The target is the ATP-dependent Clp protease adaptor ClpS from Chitinophagaceae.

Target sequence: MNHLNIQTAPLHEEELDIDVLVSNVSTFQLILWNDEINTFEWVIETLIDVCGHSEVQAEQCALLIHTKGKYAVKNGDYDTLKPMKDEISERGIGVTIEQLAD

Starting nanobody (VHH), numbered sequentially along the chain: EVQLLESGGGEVQPGGSLRLSCAASGFTLSRHFMHWYRQAPGKQREWVSTILKAGLTAYAESVKGRFTISRDNAKNTLYLQMSSLRAEDTAVYYCARDTGPRILNNVWGQGTLVTVKP

All structures and binding outcomes described here are computational predictions, and none comes from an assay.

## Step 1: A58G

With A58G in CDR2, predicted affinity is far higher than for the starting design. Ala58 rests against the target's Leu63, which glycine only grazes. Other binder residues gain contacts, however: Thr50 with the target's Leu63, Leu52 with Ile44 and Phe33 with Glu59. Removing the methyl group probably lets this face of the nanobody settle closer to the ClpS helices. This variant becomes the reference, the best design so far and the basis for the next substitution.

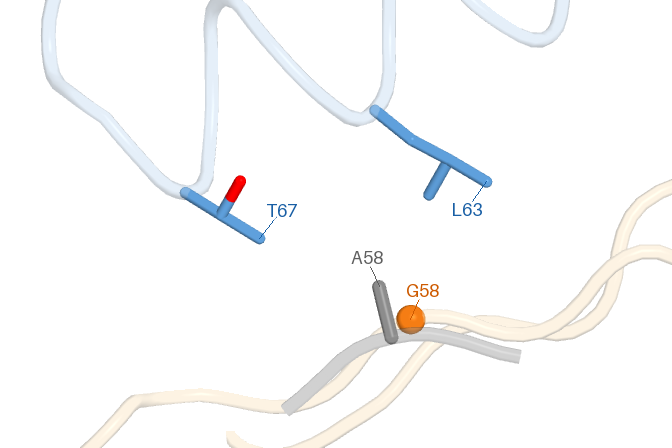
A58G beside the target's Leu63 and Thr67, with the old side chain in gray, the new one in orange and target residues in blue. Each close-up shows one of several predicted models, with close polar atoms joined by dashes; the text follows the consensus of the predictions, so the two can differ.

## Step 2: K53L

The CDR2 substitution K53L leaves predicted affinity about where it was. Lysine and leucine both make only glancing contact with the target's Glu55 and Glu59, so the positive charge seems to contribute little in this design. The reference keeps Lys53.

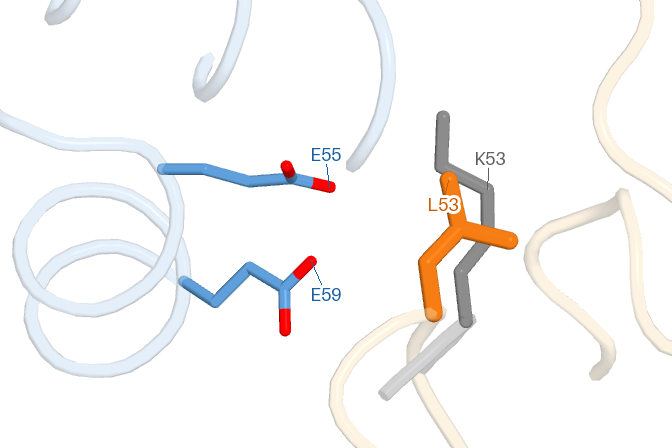
K53L with the target's Glu55 and Glu59.

## Step 3: G58S

G58S is expected to be a much weaker binder than the reference. Serine brushes the target's Leu63 and Thr67, while the binder's Thr50, Leu52 and Leu56 lose their respective contacts with Leu63, Ile44 and Glu59. This undoes much of what came with glycine, suggesting that even a small side chain props the surfaces apart. Gly58 stays.

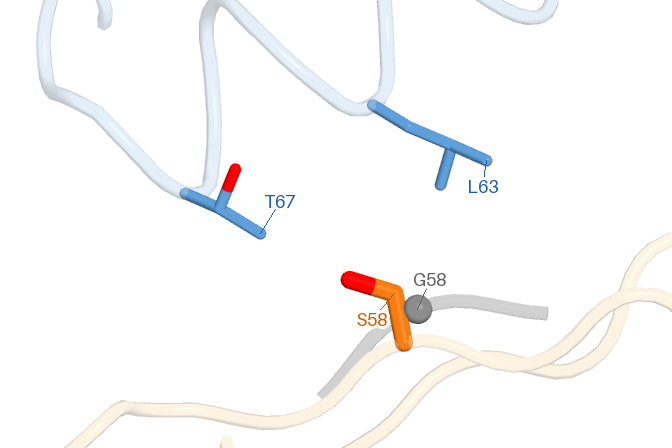
G58S next to Leu63 and Thr67 of ClpS.

## Step 4: P101R

In CDR3, P101R comes out level with the reference in the prediction. Like proline, arginine lies against the target's Trp42 and shares a main-chain hydrogen bond with Thr39. Its backbone gains a further bond to Thr39, while the binder's Gly100 loses one to the target's Glu41. Either residue appears able to do the job, and Pro101 is retained.

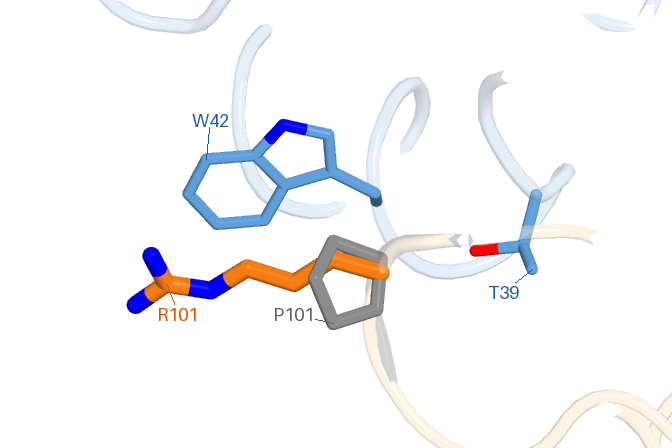
P101R with the target's Thr39 and Trp42.

## Step 5: R102S

Predicted affinity is lower with R102S, one position further along CDR3. Arg102 skims the target's Ile37, Asn38 and Thr39, and serine still skims Ile37 and Thr39. Such faint contacts do not explain the decline. The reference keeps its arginine.

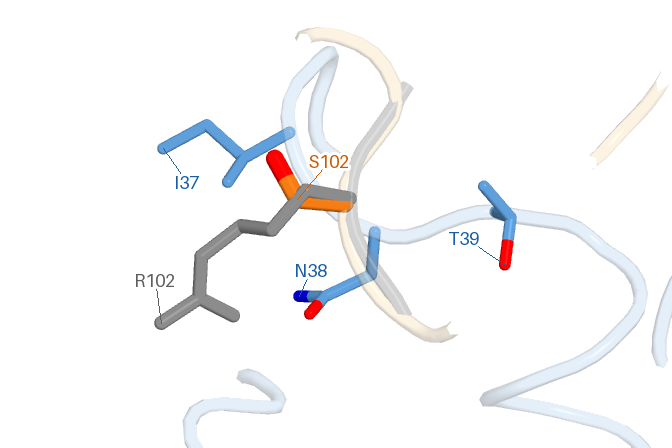
R102S alongside the target's Ile37, Asn38 and Thr39.

## Step 6: F33A

F33A, in CDR1, is expected to be a stronger binder. The phenylalanine touches the target's Glu41, Ile44 and Glu59. Alanine keeps only the Glu41 contact, but its backbone now forms a hydrogen bond to that residue, while the binder's Gly100 loses its own. A smaller side chain may let the CDR1 backbone approach Glu41 more favorably, outweighing the lost ring contacts. Ala33 joins Gly58 in the new reference.

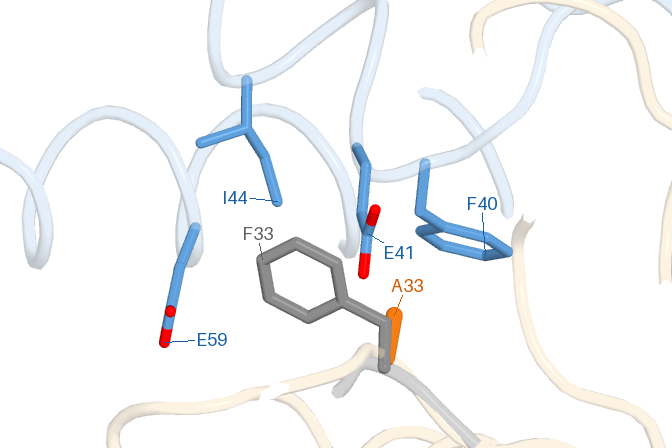
F33A among Phe40, Glu41, Ile44 and Glu59 of ClpS.

## Step 7: D98P

The CDR3 variant D98P comes out far behind in the prediction. Asp98 hydrogen-bonds to the backbone of the target's Phe40 and Glu41, where a helix begins. Exposed amide groups at the start of a helix suit a carboxylate, apparently enough to offset the nearby negative charge of Glu41.

Proline still touches the target's Thr39 and Glu41 but cannot make those bonds. The binder's Ala33 and Ala54 also lose their backbone hydrogen bonds to ClpS. Asp98 remains.

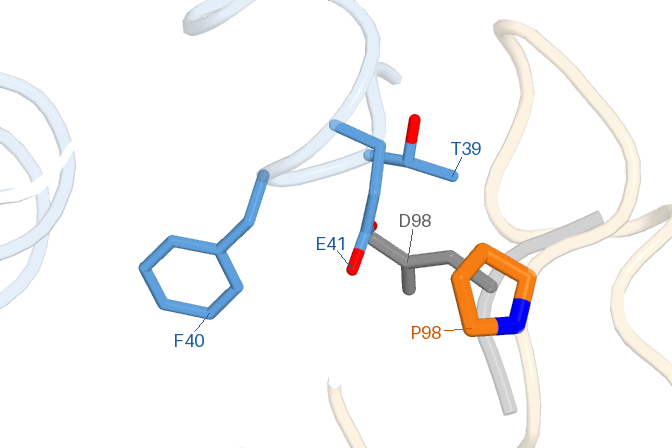
D98P with the target's Thr39, Phe40 and Glu41.

## Step 8: A54Y

A54Y in CDR2 makes no appreciable difference to predicted affinity. Ala54 offers a backbone hydrogen bond to the target's Glu59, whereas tyrosine loses that bond and leans against Glu55 and Glu59. The gain and loss may roughly cancel, and the reference is unchanged.

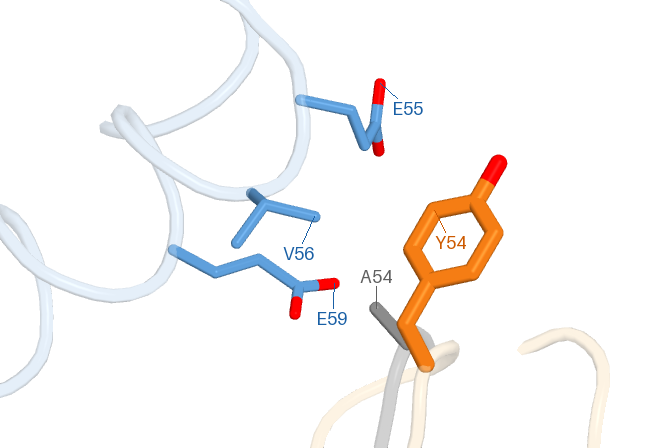
A54Y near Glu55, Val56 and Glu59 of ClpS.

## Step 9: P101Y

With P101Y, the nanobody is expected to be a weaker binder. The backbone bonds from this position to the target's Thr39 survive, but the contact with Trp42 disappears, as do hydrogen bonds from the binder's Ala54 and Gly100. Proline and arginine both reach the tryptophan and fare alike, so losing it is a plausible part of the cost. Pro101 stays.

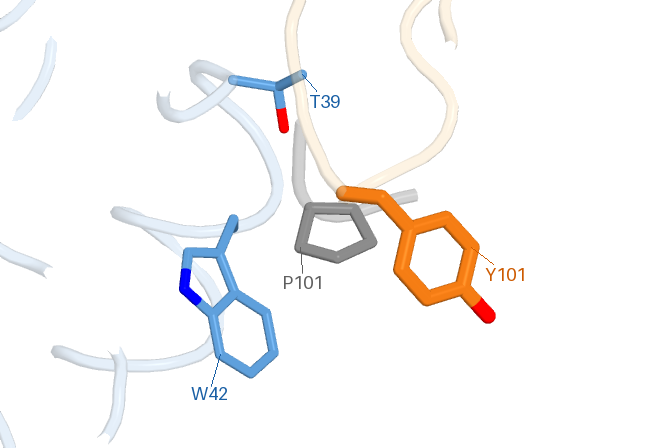
P101Y beside the target's Thr39 and Trp42.

## Step 10: K53R

K53R comes out about even in the prediction. In the current reference, Lys53 forms a salt bridge with the target's Glu55. Arginine preserves both the charge and the bridge, and its added backbone hydrogen bond to Glu59 brings no evident benefit. Lysine is kept.

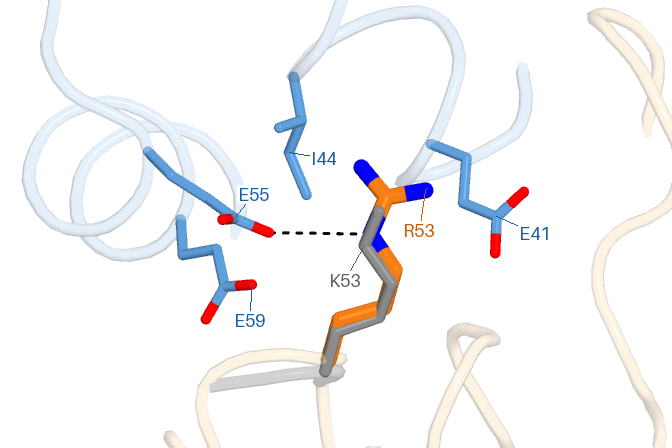
K53R with the target's Glu41, Ile44, Glu55 and Glu59.

## Step 11: L52R

Predicted affinity is far lower for L52R in CDR2. Leu52 nestles among the target's Phe40, Ile44, Glu59 and Leu63, a largely hydrophobic patch. The arginine variant cannot be placed reliably on ClpS, so its contacts are unknown. A long, charged side chain is probably hard to bury in that space, and the substitution is dropped.

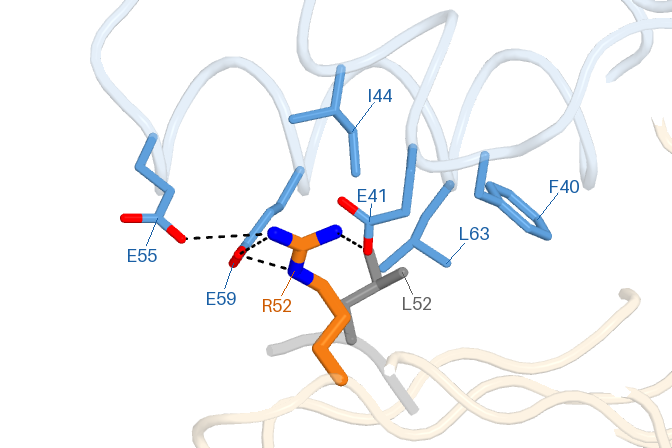
L52R amid Phe40, Glu41, Ile44, Glu55, Glu59 and Leu63 of ClpS.

## Step 12: H35Y

The CDR1 substitution H35Y is expected to bind about as well as the reference. Both rings sit against the target's Phe40, and tyrosine adds a hydrogen bond to its backbone. Elsewhere the changes are mixed: the binder's Asp98 gains a bond to the target's Thr39 as Gly100 loses one, and Thr50 and Ile103 lose touch with the target's Leu63 and Glu36, respectively. It looks like an even trade, and His35 remains.

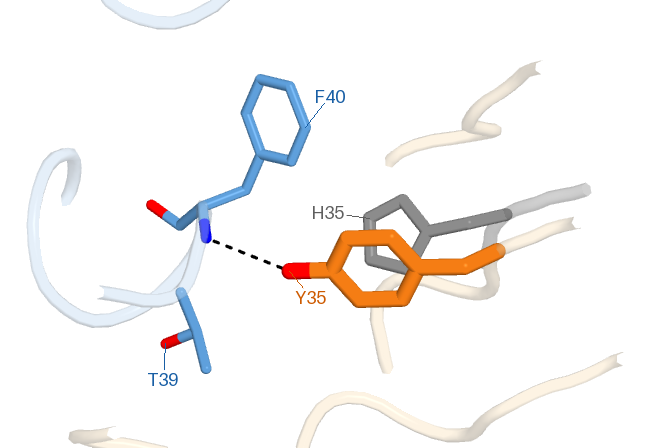
H35Y next to the target's Thr39 and Phe40.

## Step 13: L52T

L52T falls far behind the reference in the prediction. Threonine keeps contact with the target's Glu59 and Leu63, even hydrogen-bonding to the glutamate, but no longer reaches Phe40 or Ile44. The binder's Ala33 also loses its hold on the target's Glu41. Together with L52R, this suggests that the site needs a nonpolar side chain of about leucine's size. Leu52 is retained.

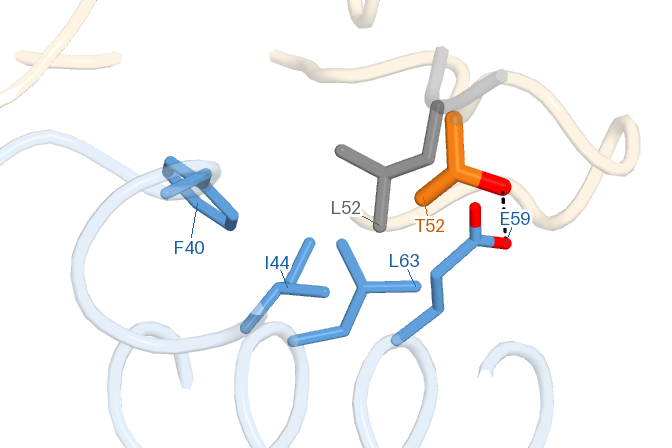
L52T with Phe40, Ile44, Glu59 and Leu63 of ClpS.

## Step 14: N106D

N106D in CDR3 lowers predicted affinity. Both residues make only marginal contact with the target's Thr39, so the contacts offer no explanation. An extra negative charge may be unwelcome near this acidic surface. The reference keeps Asn106.

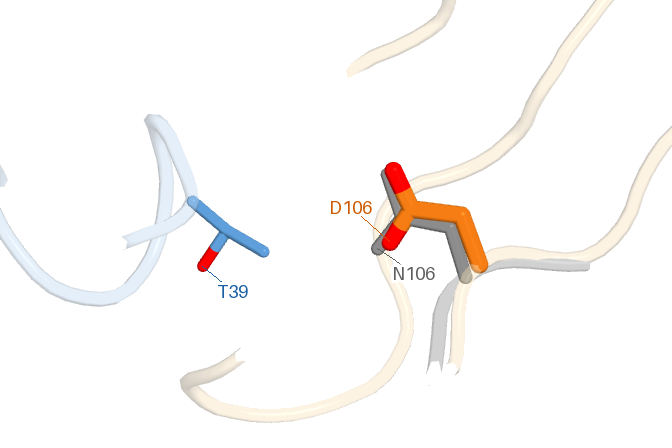
N106D and the target's Thr39.

## Step 15: G58V

The G58V variant is expected to be a far weaker binder. Gly58 sits just within reach of the target's Leu63, and with valine there is no dependable model of the complex. Since alanine and serine already seem too large here, a branched side chain probably obstructs the fit as well. Glycine stays.

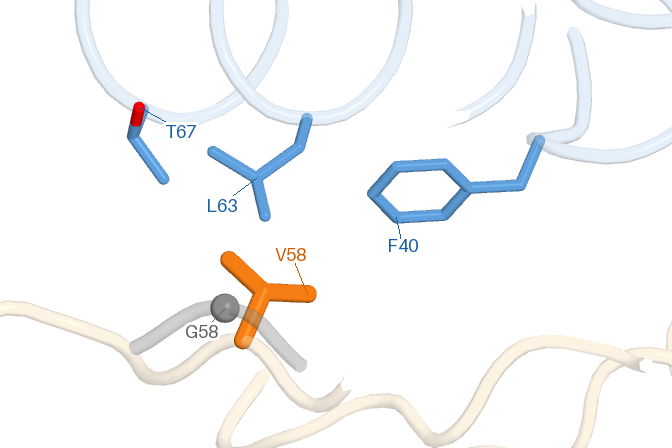
G58V near the target's Phe40, Leu63 and Thr67.

## Step 16: H32Y

With H32Y in CDR1, predicted affinity is much lower. His32 only brushes the target's Glu41, and tyrosine finds no consistent partner. The binder's Ala33 and Ala54 lose their backbone bonds to the target's Glu41 and Glu59, and Leu52 parts from Phe40, although Asp98 gains a bond to Thr39. The effect may be indirect, with histidine helping to position the neighboring loops. His32 is kept.

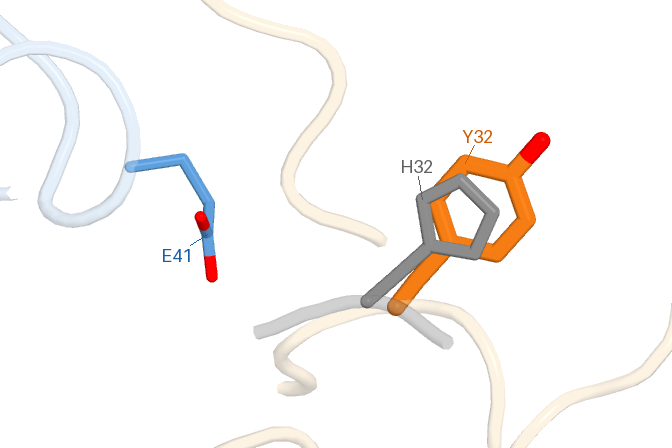
H32Y beside Glu41 of ClpS.

## Step 17: D98R

D98R comes out far behind in the prediction. Reversing the charge might look attractive so close to the target's Glu41, but it removes the carboxylate that bonds to the backbone of Phe40 and Glu41, and no trustworthy binding arrangement emerges. As with proline, the likely lesson is that those bonds are important, and arginine's bulk may add to the trouble. Asp98 stays.

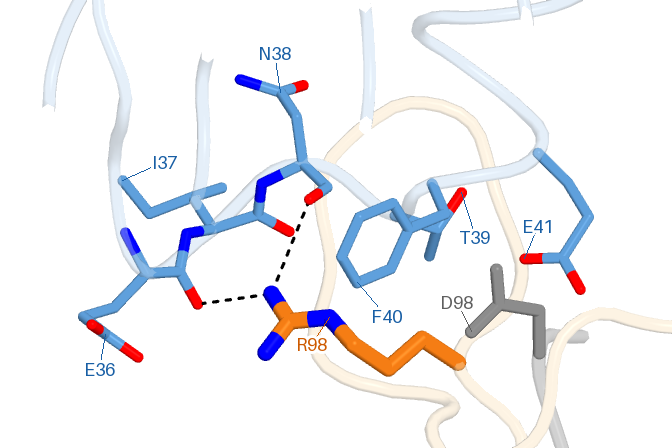
D98R with the target stretch from Glu36 to Glu41.

## Step 18: A54T

Predicted affinity is higher with A54T. Threonine preserves alanine's backbone hydrogen bond to the target's Glu59, adds another through its hydroxyl group, and fits against Glu55 and Glu59. Tyrosine made similar surface contacts but gave up the backbone bond, so the advantage probably lies in combining contact with hydrogen bonding. Thr54 is carried into the new reference.

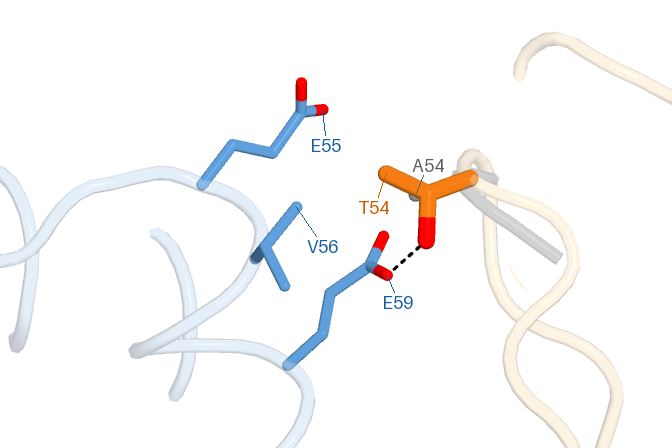
A54T alongside the target's Glu55, Val56 and Glu59.

## Step 19: G58Y

G58Y is expected to be a much weaker binder. It puts an aromatic ring where glycine lightly meets the target's Leu63, and the variant has no reliably predicted position on ClpS. Crowding is again the likely cause, consistent with alanine, serine and valine. The reference keeps Gly58.

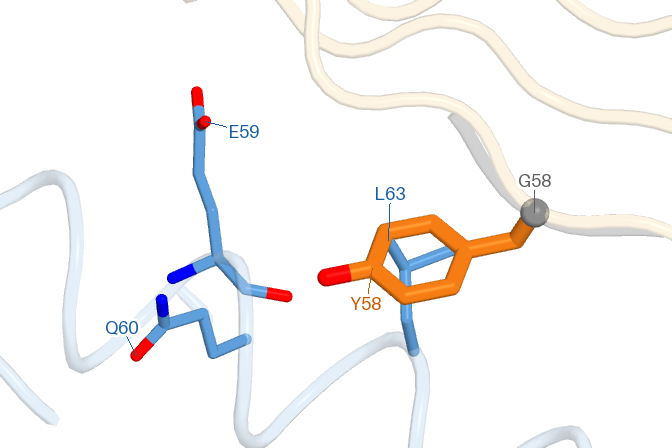
G58Y laid onto the earlier design's pose, with the target's Glu59, Gln60 and Leu63.

## What ClpS wants from a binder

The best design overall is the reference from step 18, carrying F33A, A54T and A58G. Its predicted affinity is far higher than that of the starting nanobody, and its interface is modelled with confidence.

Final sequence: EVQLLESGGGEVQPGGSLRLSCAASGFTLSRHAMHWYRQAPGKQREWVSTILKTGLTGYAESVKGRFTISRDNAKNTLYLQMSSLRAEDTAVYYCARDTGPRILNNVWGQGTLVTVKP

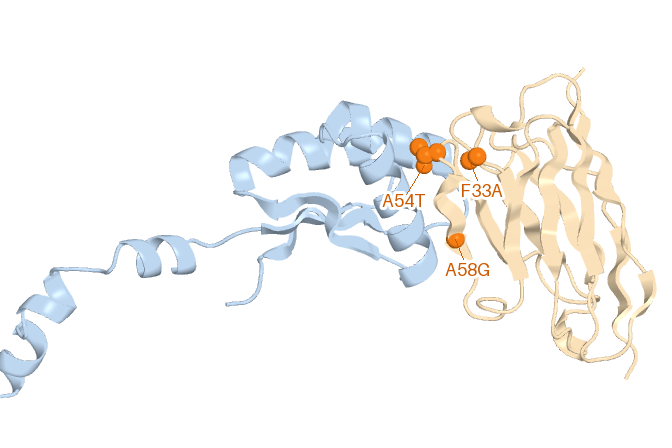
The whole final complex, with ClpS in pale blue, the nanobody in pale orange and the side chains that differ from the start as orange spheres.

The predictions favor close coverage of the target's hydrophobic Phe40, Ile44 and Leu63. The binder's Leu52 reaches across this patch, supported by His35, Trp47, Thr50 and Leu56. Leucine is preferred at position 52, while nearby positions benefit from being small: glycine at 58 and alanine at 33.

Around this core, the predictions favor well-placed hydrogen bonds. The binder's Asp98 engages the backbone of the target's Phe40 and Glu41, and the small hydroxyl-bearing Thr54 pairs with the target's Glu59. In CDR3, Pro101 and Ile103 make main-chain bonds to the target's Thr39 and Ile37, respectively, and position 101 does best with a residue that also reaches Trp42. The binder's Lys53 forms a salt bridge with the target's Glu55, though that position tolerates both replacements tried.

The changes to avoid, according to the predictions, are a side chain at binder position 58, a charged or short polar residue at 52, loss of the aspartate at 98, and tyrosine at 32 or 101. His32, Arg102 and Asn106 are favored over their tested replacements despite making little contact, so a residue at the edge of the interface is not necessarily free to change.